Designing a nanobody against a YCII-related domain-containing protein

The target is a YCII-related domain-containing protein from Ignavibacteriota, possibly just one domain of it.

Target sequence: MHFIIIARDFKDEKALERRMAARTEHLKNADKLREEGKLVYAAALLNEEGKMAGSIMAVNFDSEAELNETWIKNEPYVLGKVWETVEINKAAPAPVTQDRK

Starting nanobody, numbered sequentially along the chain: QVQLQESGGGLVQAGGSLRLSCAASGSIENVYAMGWYRQAPGKQRELVAHSAKNKPPEYADSVKGRFTISRDNAKNTVYLQMNSLKPEDTAVYYCNAFGSDDSSRWRTYWGQGTQVTVSS

This is the structural model for those sequences.
């Protein structure tokens, strides 16, 4: 099942510092999801100053319950208080974004 | 609507104890983490203690060994036991929670704060 995750960082003066502190572990977790076939796409969302202020991730999990129980609660940006909000949206990939082999 | 209600603040002499409580109420389906922050006059809000489901508690260095966070998950309530209080612990203490109201949106919620004043 395909999901689009939209997360927004906290807006306090230390938010970017916390993001940088958690980033190595976040990228390790993303690499693991990629190796498991669960991560399709990820990007940092930038604010008007070009600084990281959120995240978008396209992921595959068997259910929303699995995603909530196995990923979101262990996500370094959740544990590190980087993300203030996380939206989880069920999604259907458009054919143009799929492998054309 | 989700509301967080702090209680248990007040005036206490140095060396004394207080216990803060914070209950989450309203349309909240899932509470993953709850914590306590404090803000003294002229200072930025700082983490005091944090409890996430299935993770060890996290504490600021300045309160380690003196403060204990605990939760009652059935009541969506978090507690902060504050022992050996010092004048520098004087601040407004804020509860927060990271939770979901419909399983598709996780948010951080904040309480209104409770004053703790430690006199020497």
């Amino acid at each position: 099942m395909h999901f689009i995750i939209i997360a927004r960082d906290f807006k306090d003066e230390k938010a970017l510092e916390r993001r940088m502190a958690a980033r190595t572990e976040h990228l390790k977790n993303a690499d693991k999801l990629r190796e498991e076939g669960k991560l399709v796409y990820a990007a940092a969302l930038l604010n008007e100053e070009g600084k990281m202020a959120g995240s978008i991730m396209a992921v595959n999990f068997d259910s929303e319950a699995e995603l909530n129980e196995t990923w979101i609660k262990n996500e370094p940006y959740v544990l590190g208080k980087v993300w203030e909000t996380v939206e989880i949206n069920k999604a259907a990939p458009a054919p143009v974004t799929q492998d054309r082999k | 609507q989700v509301q967080l209600q702090e209680s248990g603040g007040g005036l206490v002499q140095a060396g004394g104890s207080l216990r803060l409580s914070c209950a989450a109420s309203g349309s909240i389906e899932n509470v993953y983490a709850m914590g306590w922050y404090r803000q003294a006059p002229g200072k930025q809000r700082e983490l005091v203690a944090h409890s996430a489901k299935n993770k060890p508690p996290e504490y600021a260095d300045s309160v380690k060994g003196r403060f204990t966070i605990s939760r009652d998950n059935a009541k969506n309530t978090v507690y902060l036991q504050m022992n050996s209080l010092k004048p520098e612990d004087t601040a407004v203490y804020y509860c927060n929670a990271f939770g979901s109201d419909d399983s598709s949106r996780w948010r951080t919620y904040w309480g209104q704060g409770t004053q703790v004043t430690v006199s020497s």

Every structure and binding outcome described here was computed, not measured.

1. The first round tried K55W+F98D, in the nanobody's CDR2 and CDR3 respectively. Neither original residue had known contacts, because the starting design, the first baseline, could not be placed reliably on the target. The variant was a poorer predicted binder and was dropped. Its placement was uncertain too, so neither replacement could be singled out.

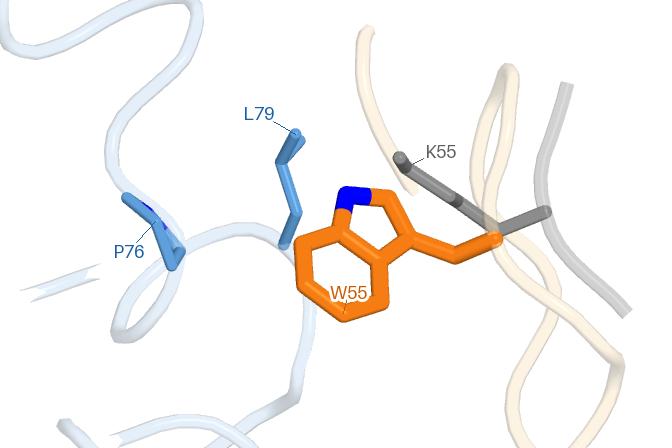
K55W near target P76 and L79, with the old side chain in gray, the new one in orange and target residues in blue. Dashes in these pictures mark polar contacts in a single prediction; a bond that most other predictions lack is treated as absent in the text.

2. W106M exchanged a CDR3 tryptophan, whose partners were likewise unknown, for a flexible methionine. Predicted binding was reduced. With no trustworthy binding mode before or after, it was only a guess that the broad ring offered something a slim chain could not.

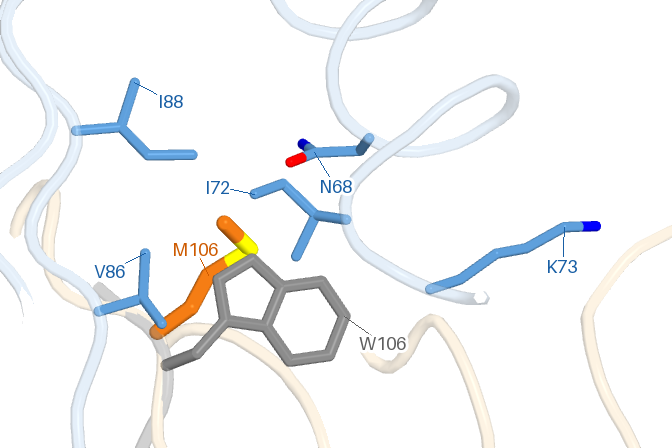
W106M with target N68, I72, K73, V86 and I88.

3. W106D put a small, charged side chain in place of the same tryptophan. This too was expected to reduce affinity, and the tryptophan stayed. The complex remained unresolved, although both a greasy and an acidic substitute had now fallen short.

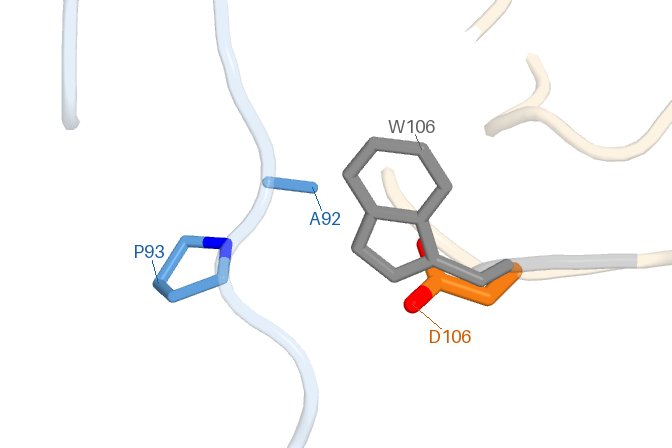
W106D with target A92 and P93.

4. E58L+T108R removed an acid from CDR2 and added a base to CDR3, at positions with no established contacts. The result was a poorer predicted binder, and the baseline stood. No credible arrangement emerged to explain why.

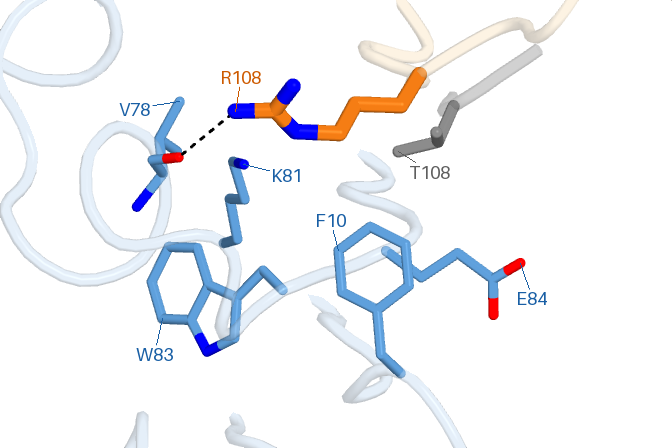
T108R with target F10, V78, K81, W83 and E84.

5. S100L replaced a small polar CDR3 residue, again without known partners, with leucine. Predicted binding improved greatly, and this became the baseline. The nanobody now had a definable position on the target, yet L100 made no consistent contact with it. The benefit may have been indirect, perhaps through the shape of the loop.

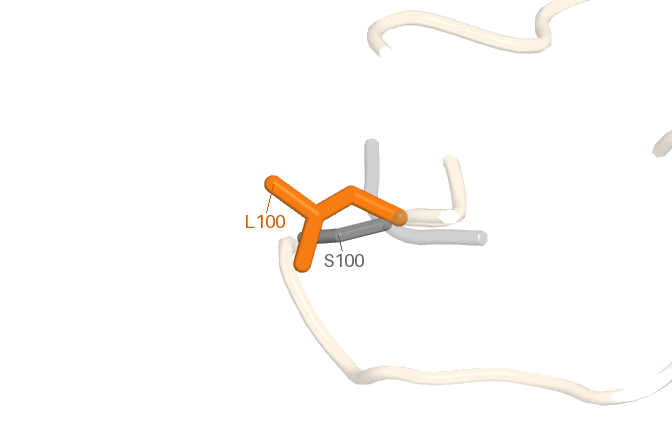
S100L, with no target residue near enough to draw.

6. F98Y+R107T changed CDR3 residues that now had identifiable partners. F98 rested against target V78, while R107 formed a salt bridge with target E84 and lay against T85. The modelled interface deteriorated sharply, and the pair was discarded. The variant no longer docked convincingly. Adding a hydroxyl near a hydrophobic contact or losing the charge pair could each have been responsible.

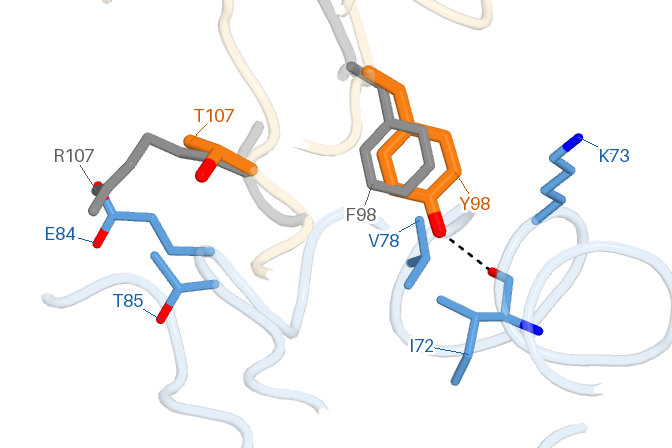
F98Y+R107T with target I72, K73, V78, E84 and T85.

7. A33I enlarged a CDR1 alanine that had no regular contact with the target. The variant was a far better predicted binder and became the baseline. I33 reached target V78, plausibly filling hydrophobic space that alanine left empty, and the nanobody shifted. Its Y32 gained a hydrogen bond to the target's K73 backbone, Q44 met target E13, and K55 met target L79. Meanwhile, binder R107 let go of E84 and T85, and binder W110 left K81. That salt bridge was evidently dispensable in the new arrangement.

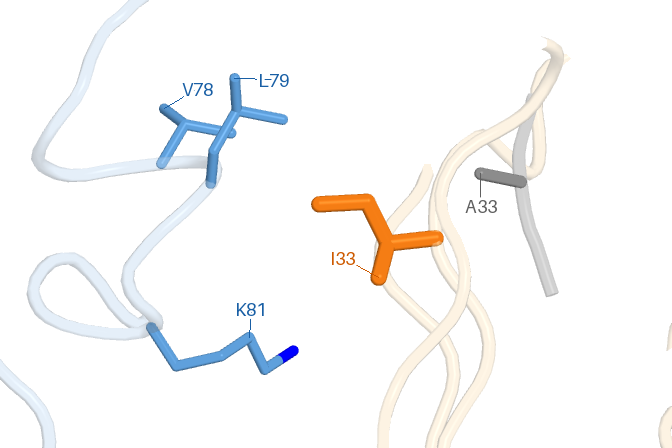
A33I with target V78, L79 and K81.

8. S104K+W106F altered the CDR3 stretch running along a target strand. S104 hydrogen-bonded to target E64 and paired backbone to backbone with I88. W106 paired similarly with target V86, hydrogen-bonded to N68, and nestled against N68, I72, K73 and V86. Predicted binding was greatly reduced, so both originals stayed. No dependable complex remained. Lysine may have been too long for the serine's site, and phenylalanine lacks tryptophan's reach and ring NH, but their effects were not separated.

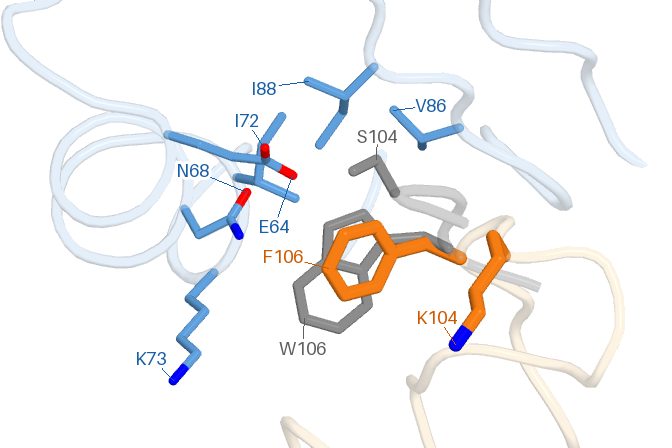
S104K+W106F with target E64, N68, I72, K73, V86 and I88.

9. F98D, this time alone, replaced the CDR3 ring lying on target V78. It was expected to reduce affinity severely and was rejected. The model lost its defined binding mode, probably because a hydrophobic contact had given way to a charge that is costly to bury.

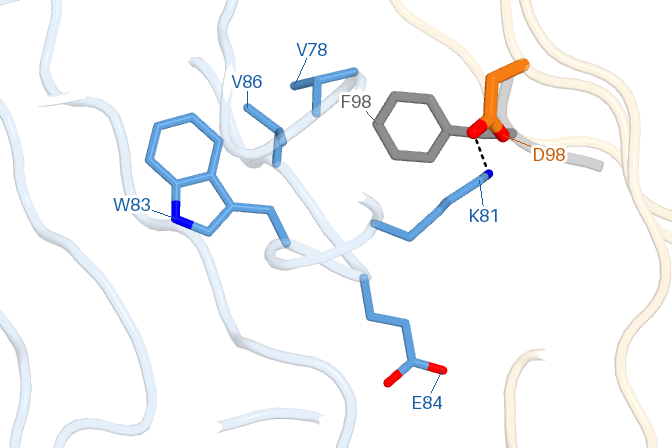
F98D with target V78, K81, W83, E84 and V86.

10. H50V changed a CDR2 histidine that touched target K81 and hydrogen-bonded to the backbone of L79. The modelled interface deteriorated, and histidine was retained. Valine still met K81, but its side chain cannot form hydrogen bonds, which likely accounted for the decline.

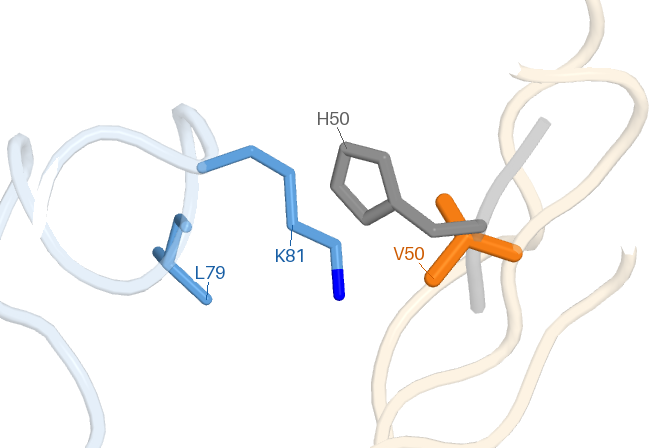
H50V with target L79 and K81.

11. F98W offered target V78 a larger ring than the phenylalanine already against it. Predicted binding was essentially unchanged, and the baseline kept F98. Tryptophan touched target I72 and V86 as well as V78 and hydrogen-bonded to the E84 backbone, but binder T108 lost its own backbone pairing with E84. The gains and the loss may have cancelled.

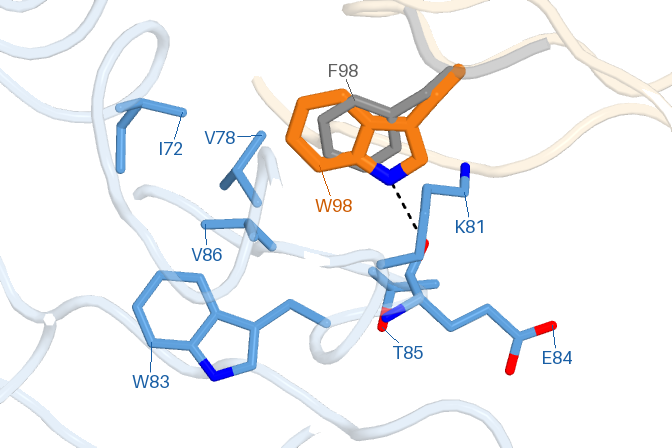
F98W with target I72, V78, K81, W83, E84, T85 and V86.

12. K55H+R105T replaced long, basic side chains in CDR2 and CDR3. K55 hydrogen-bonded to target N74 and leaned on L79, while R105 lay against target E87 and formed a salt bridge with it. The pair was expected to enhance affinity and was adopted as the baseline. H55 kept the L79 contact and T105 kept touching E87, but the hydrogen bond and salt bridge were gone. The contacts did not explain the gain. Less flexible side chains may have helped, and threonine suits strand geometry, though neither replacement was tested alone.

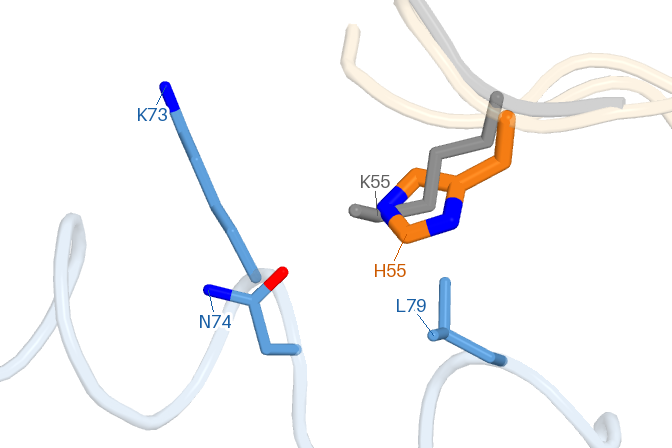
K55H with target K73, N74 and L79.

13. Y32F removed the hydroxyl from a CDR1 tyrosine that lay against target K73 and hydrogen-bonded to its backbone. The variant was about as good a predicted binder as the baseline and was not adopted. F32 touched target K73, V78 and L79, while binder H55 picked up a hydrogen bond to the K73 backbone. These contacts seemed to compensate for the missing hydroxyl.

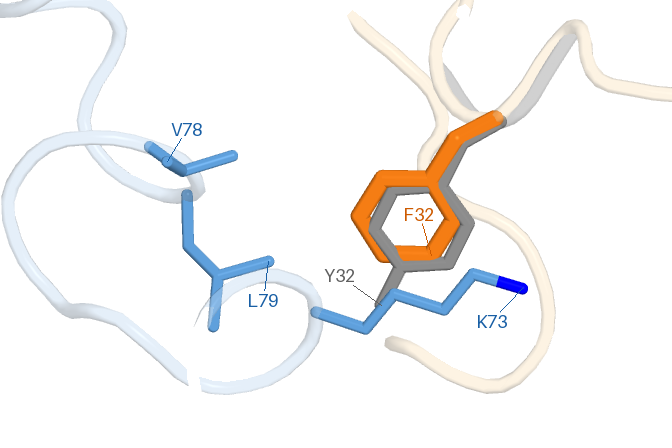
Y32F with target K73, V78 and L79.

14. Y32F+D101L combined the same change beside target K73 with replacement of a CDR3 aspartate that had no lasting target contact. Predicted binding was reduced, and the baseline held. F32 behaved as before and L101 found no partner, but binder S104 lost its hydrogen bond to target E64 and T105 came away from E87. Since Y32F alone was neutral, D101L was the likely cause, perhaps by disturbing the loop.

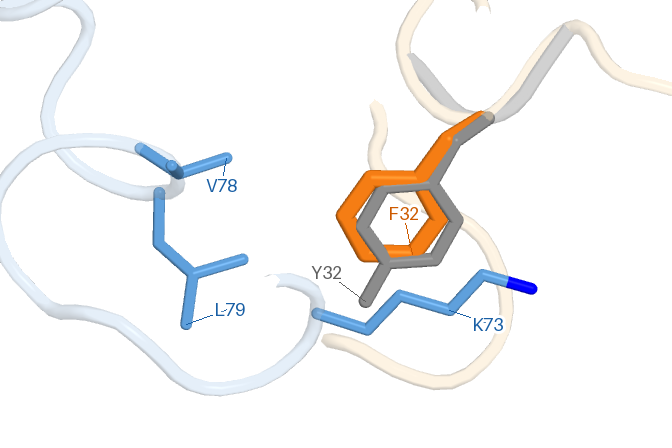
Y32F with target K73, V78 and L79.

15. E29R reversed the charge of a CDR1 residue that did not consistently touch the target. It gave a much poorer predicted binder and was set aside. The nanobody could no longer be positioned with confidence. No lost contact at position 29 explained this, although altered electrostatics or CDR1 conformation might have.

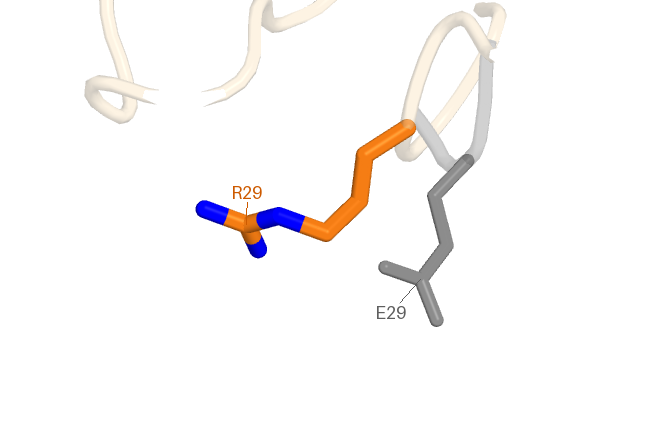
E29R, with no target residue near enough to draw.

16. E29R+Y32F paired that reversal, at a position without target partners, with removal of the hydroxyl that bonded to target K73. The modelled interface deteriorated badly, and neither replacement was kept. R29 made no stable contact, and F32 now sat on target V86 and I88, suggesting a different binding orientation. The single replacements pointed to E29R as the main cause.

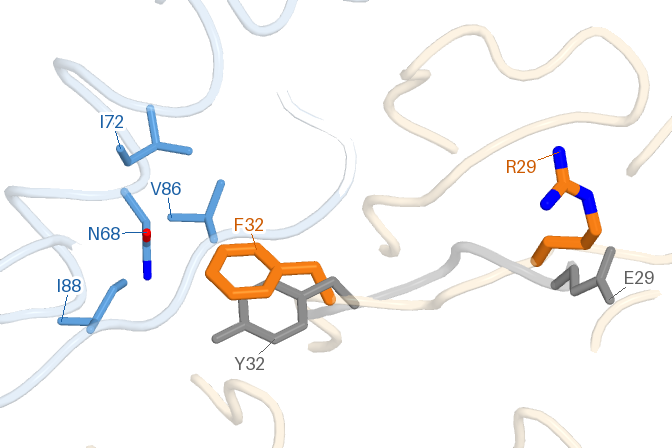
E29R+Y32F with target N68, I72, V86 and I88.

17. T105P placed proline at the CDR3 position that touched target E87. Predicted binding fell steeply, so threonine stayed. Proline still met E87, but neighbouring S104 lost its hydrogen bond to target E64 and its backbone pairing with I88. S104 made different contacts with I88, and binder T108 settled against target E84, without making up the difference. Proline's constrained backbone probably distorted the strand-like segment.

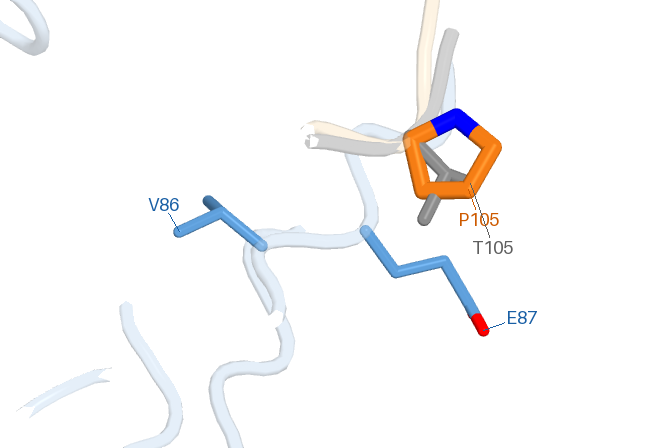
T105P with target V86 and E87.

18. H55D substituted aspartate for the CDR2 histidine resting on target L79. This was expected to reduce affinity and was not carried forward. D55 only grazed L79, consistent with a short, charged group covering leucine less well than a histidine ring or lysine's long chain.

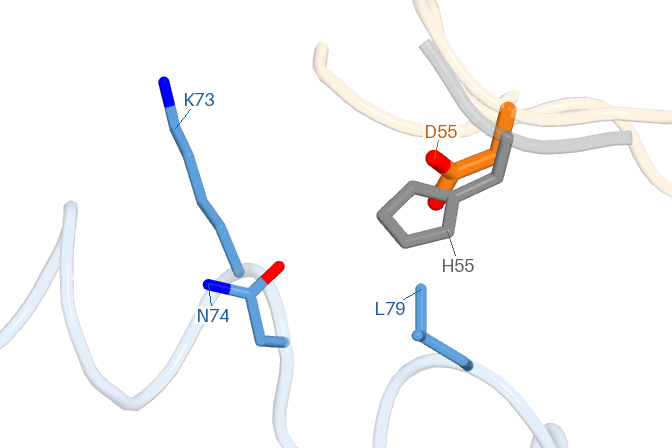
H55D with target K73, N74 and L79.

19. T108N changed a CDR3 threonine that touched target F10 and held the E84 backbone through both backbone pairing and a further hydrogen bond. Predicted binding stayed about the same, and the baseline was retained. Asparagine kept the F10 contact and a hydrogen bond to E84 but lost the pairing. Binder Q44 gained contact with target D12, and H55 bonded to N74, while binder I33, L47 and W110 lost touch with V78, K81 and F10 respectively. The rearrangement appeared to be an even trade.

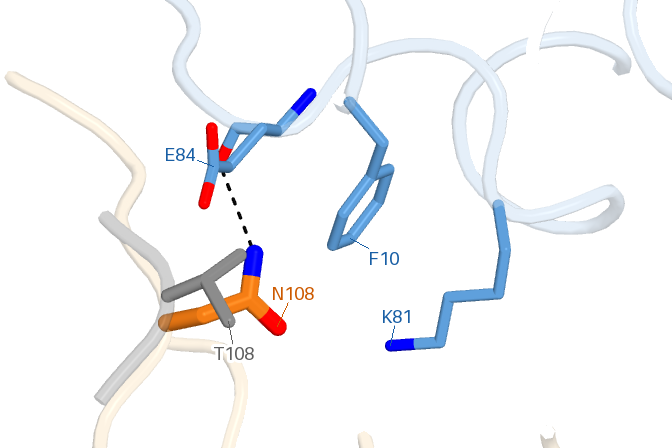
T108N with target F10, K81 and E84.

The best design overall came from round 12 and carried A33I+K55H+S100L+R105T. It was a far better predicted binder than the start, with a confidently modelled interface.

Final sequence: QVQLQESGGGLVQAGGSLRLSCAASGSIENVYIMGWYRQAPGKQRELVAHSAKNHPPEYADSVKGRFTISRDNAKNTVYLQMNSLKPEDTAVYYCNAFGLDDSSTWRTYWGQGTQVTVSS

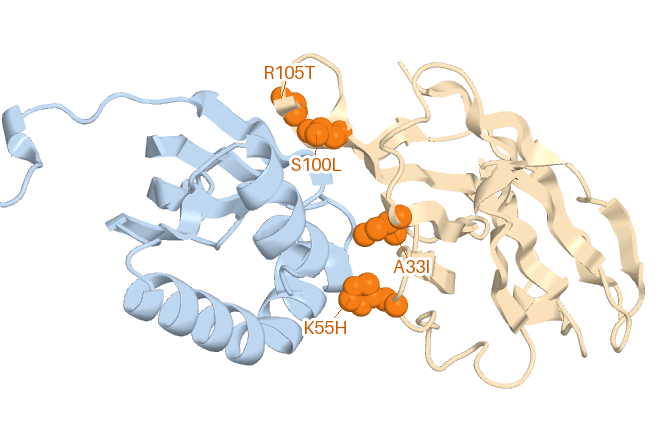
The final complex, with the target in pale blue, the nanobody in pale orange and side chains that differ from the start as orange spheres.

The predictions favored a CDR3 that paired with the target's strand, with binder S104, W106 and T108 meeting the backbones of target I88, V86 and E84. Serine at 104 also reached target E64, and tryptophan at 106 covered N68, I72, K73 and V86. No variant that changed either held up. Threonine suited 105, and either threonine or asparagine served at 108.

Around target V78 and L79, the models favored hydrophobic or ring-shaped side chains on the binder: isoleucine at 33, phenylalanine or tryptophan at 98, tyrosine or phenylalanine at 32, and histidine at 55. Histidine was preferred to valine at 50, beside target K81. The nanobody's framework also took part, with Y37 and W110 on target F10, Q44 on E13 and L47 on K81.

The predictions argued against aspartate at binder positions 55 and 98 and proline at 105, while salt bridges to target E84 and E87 appeared unnecessary. They also favored keeping L100, E29 and probably D101, which mattered in the models despite having no steady contact with the target.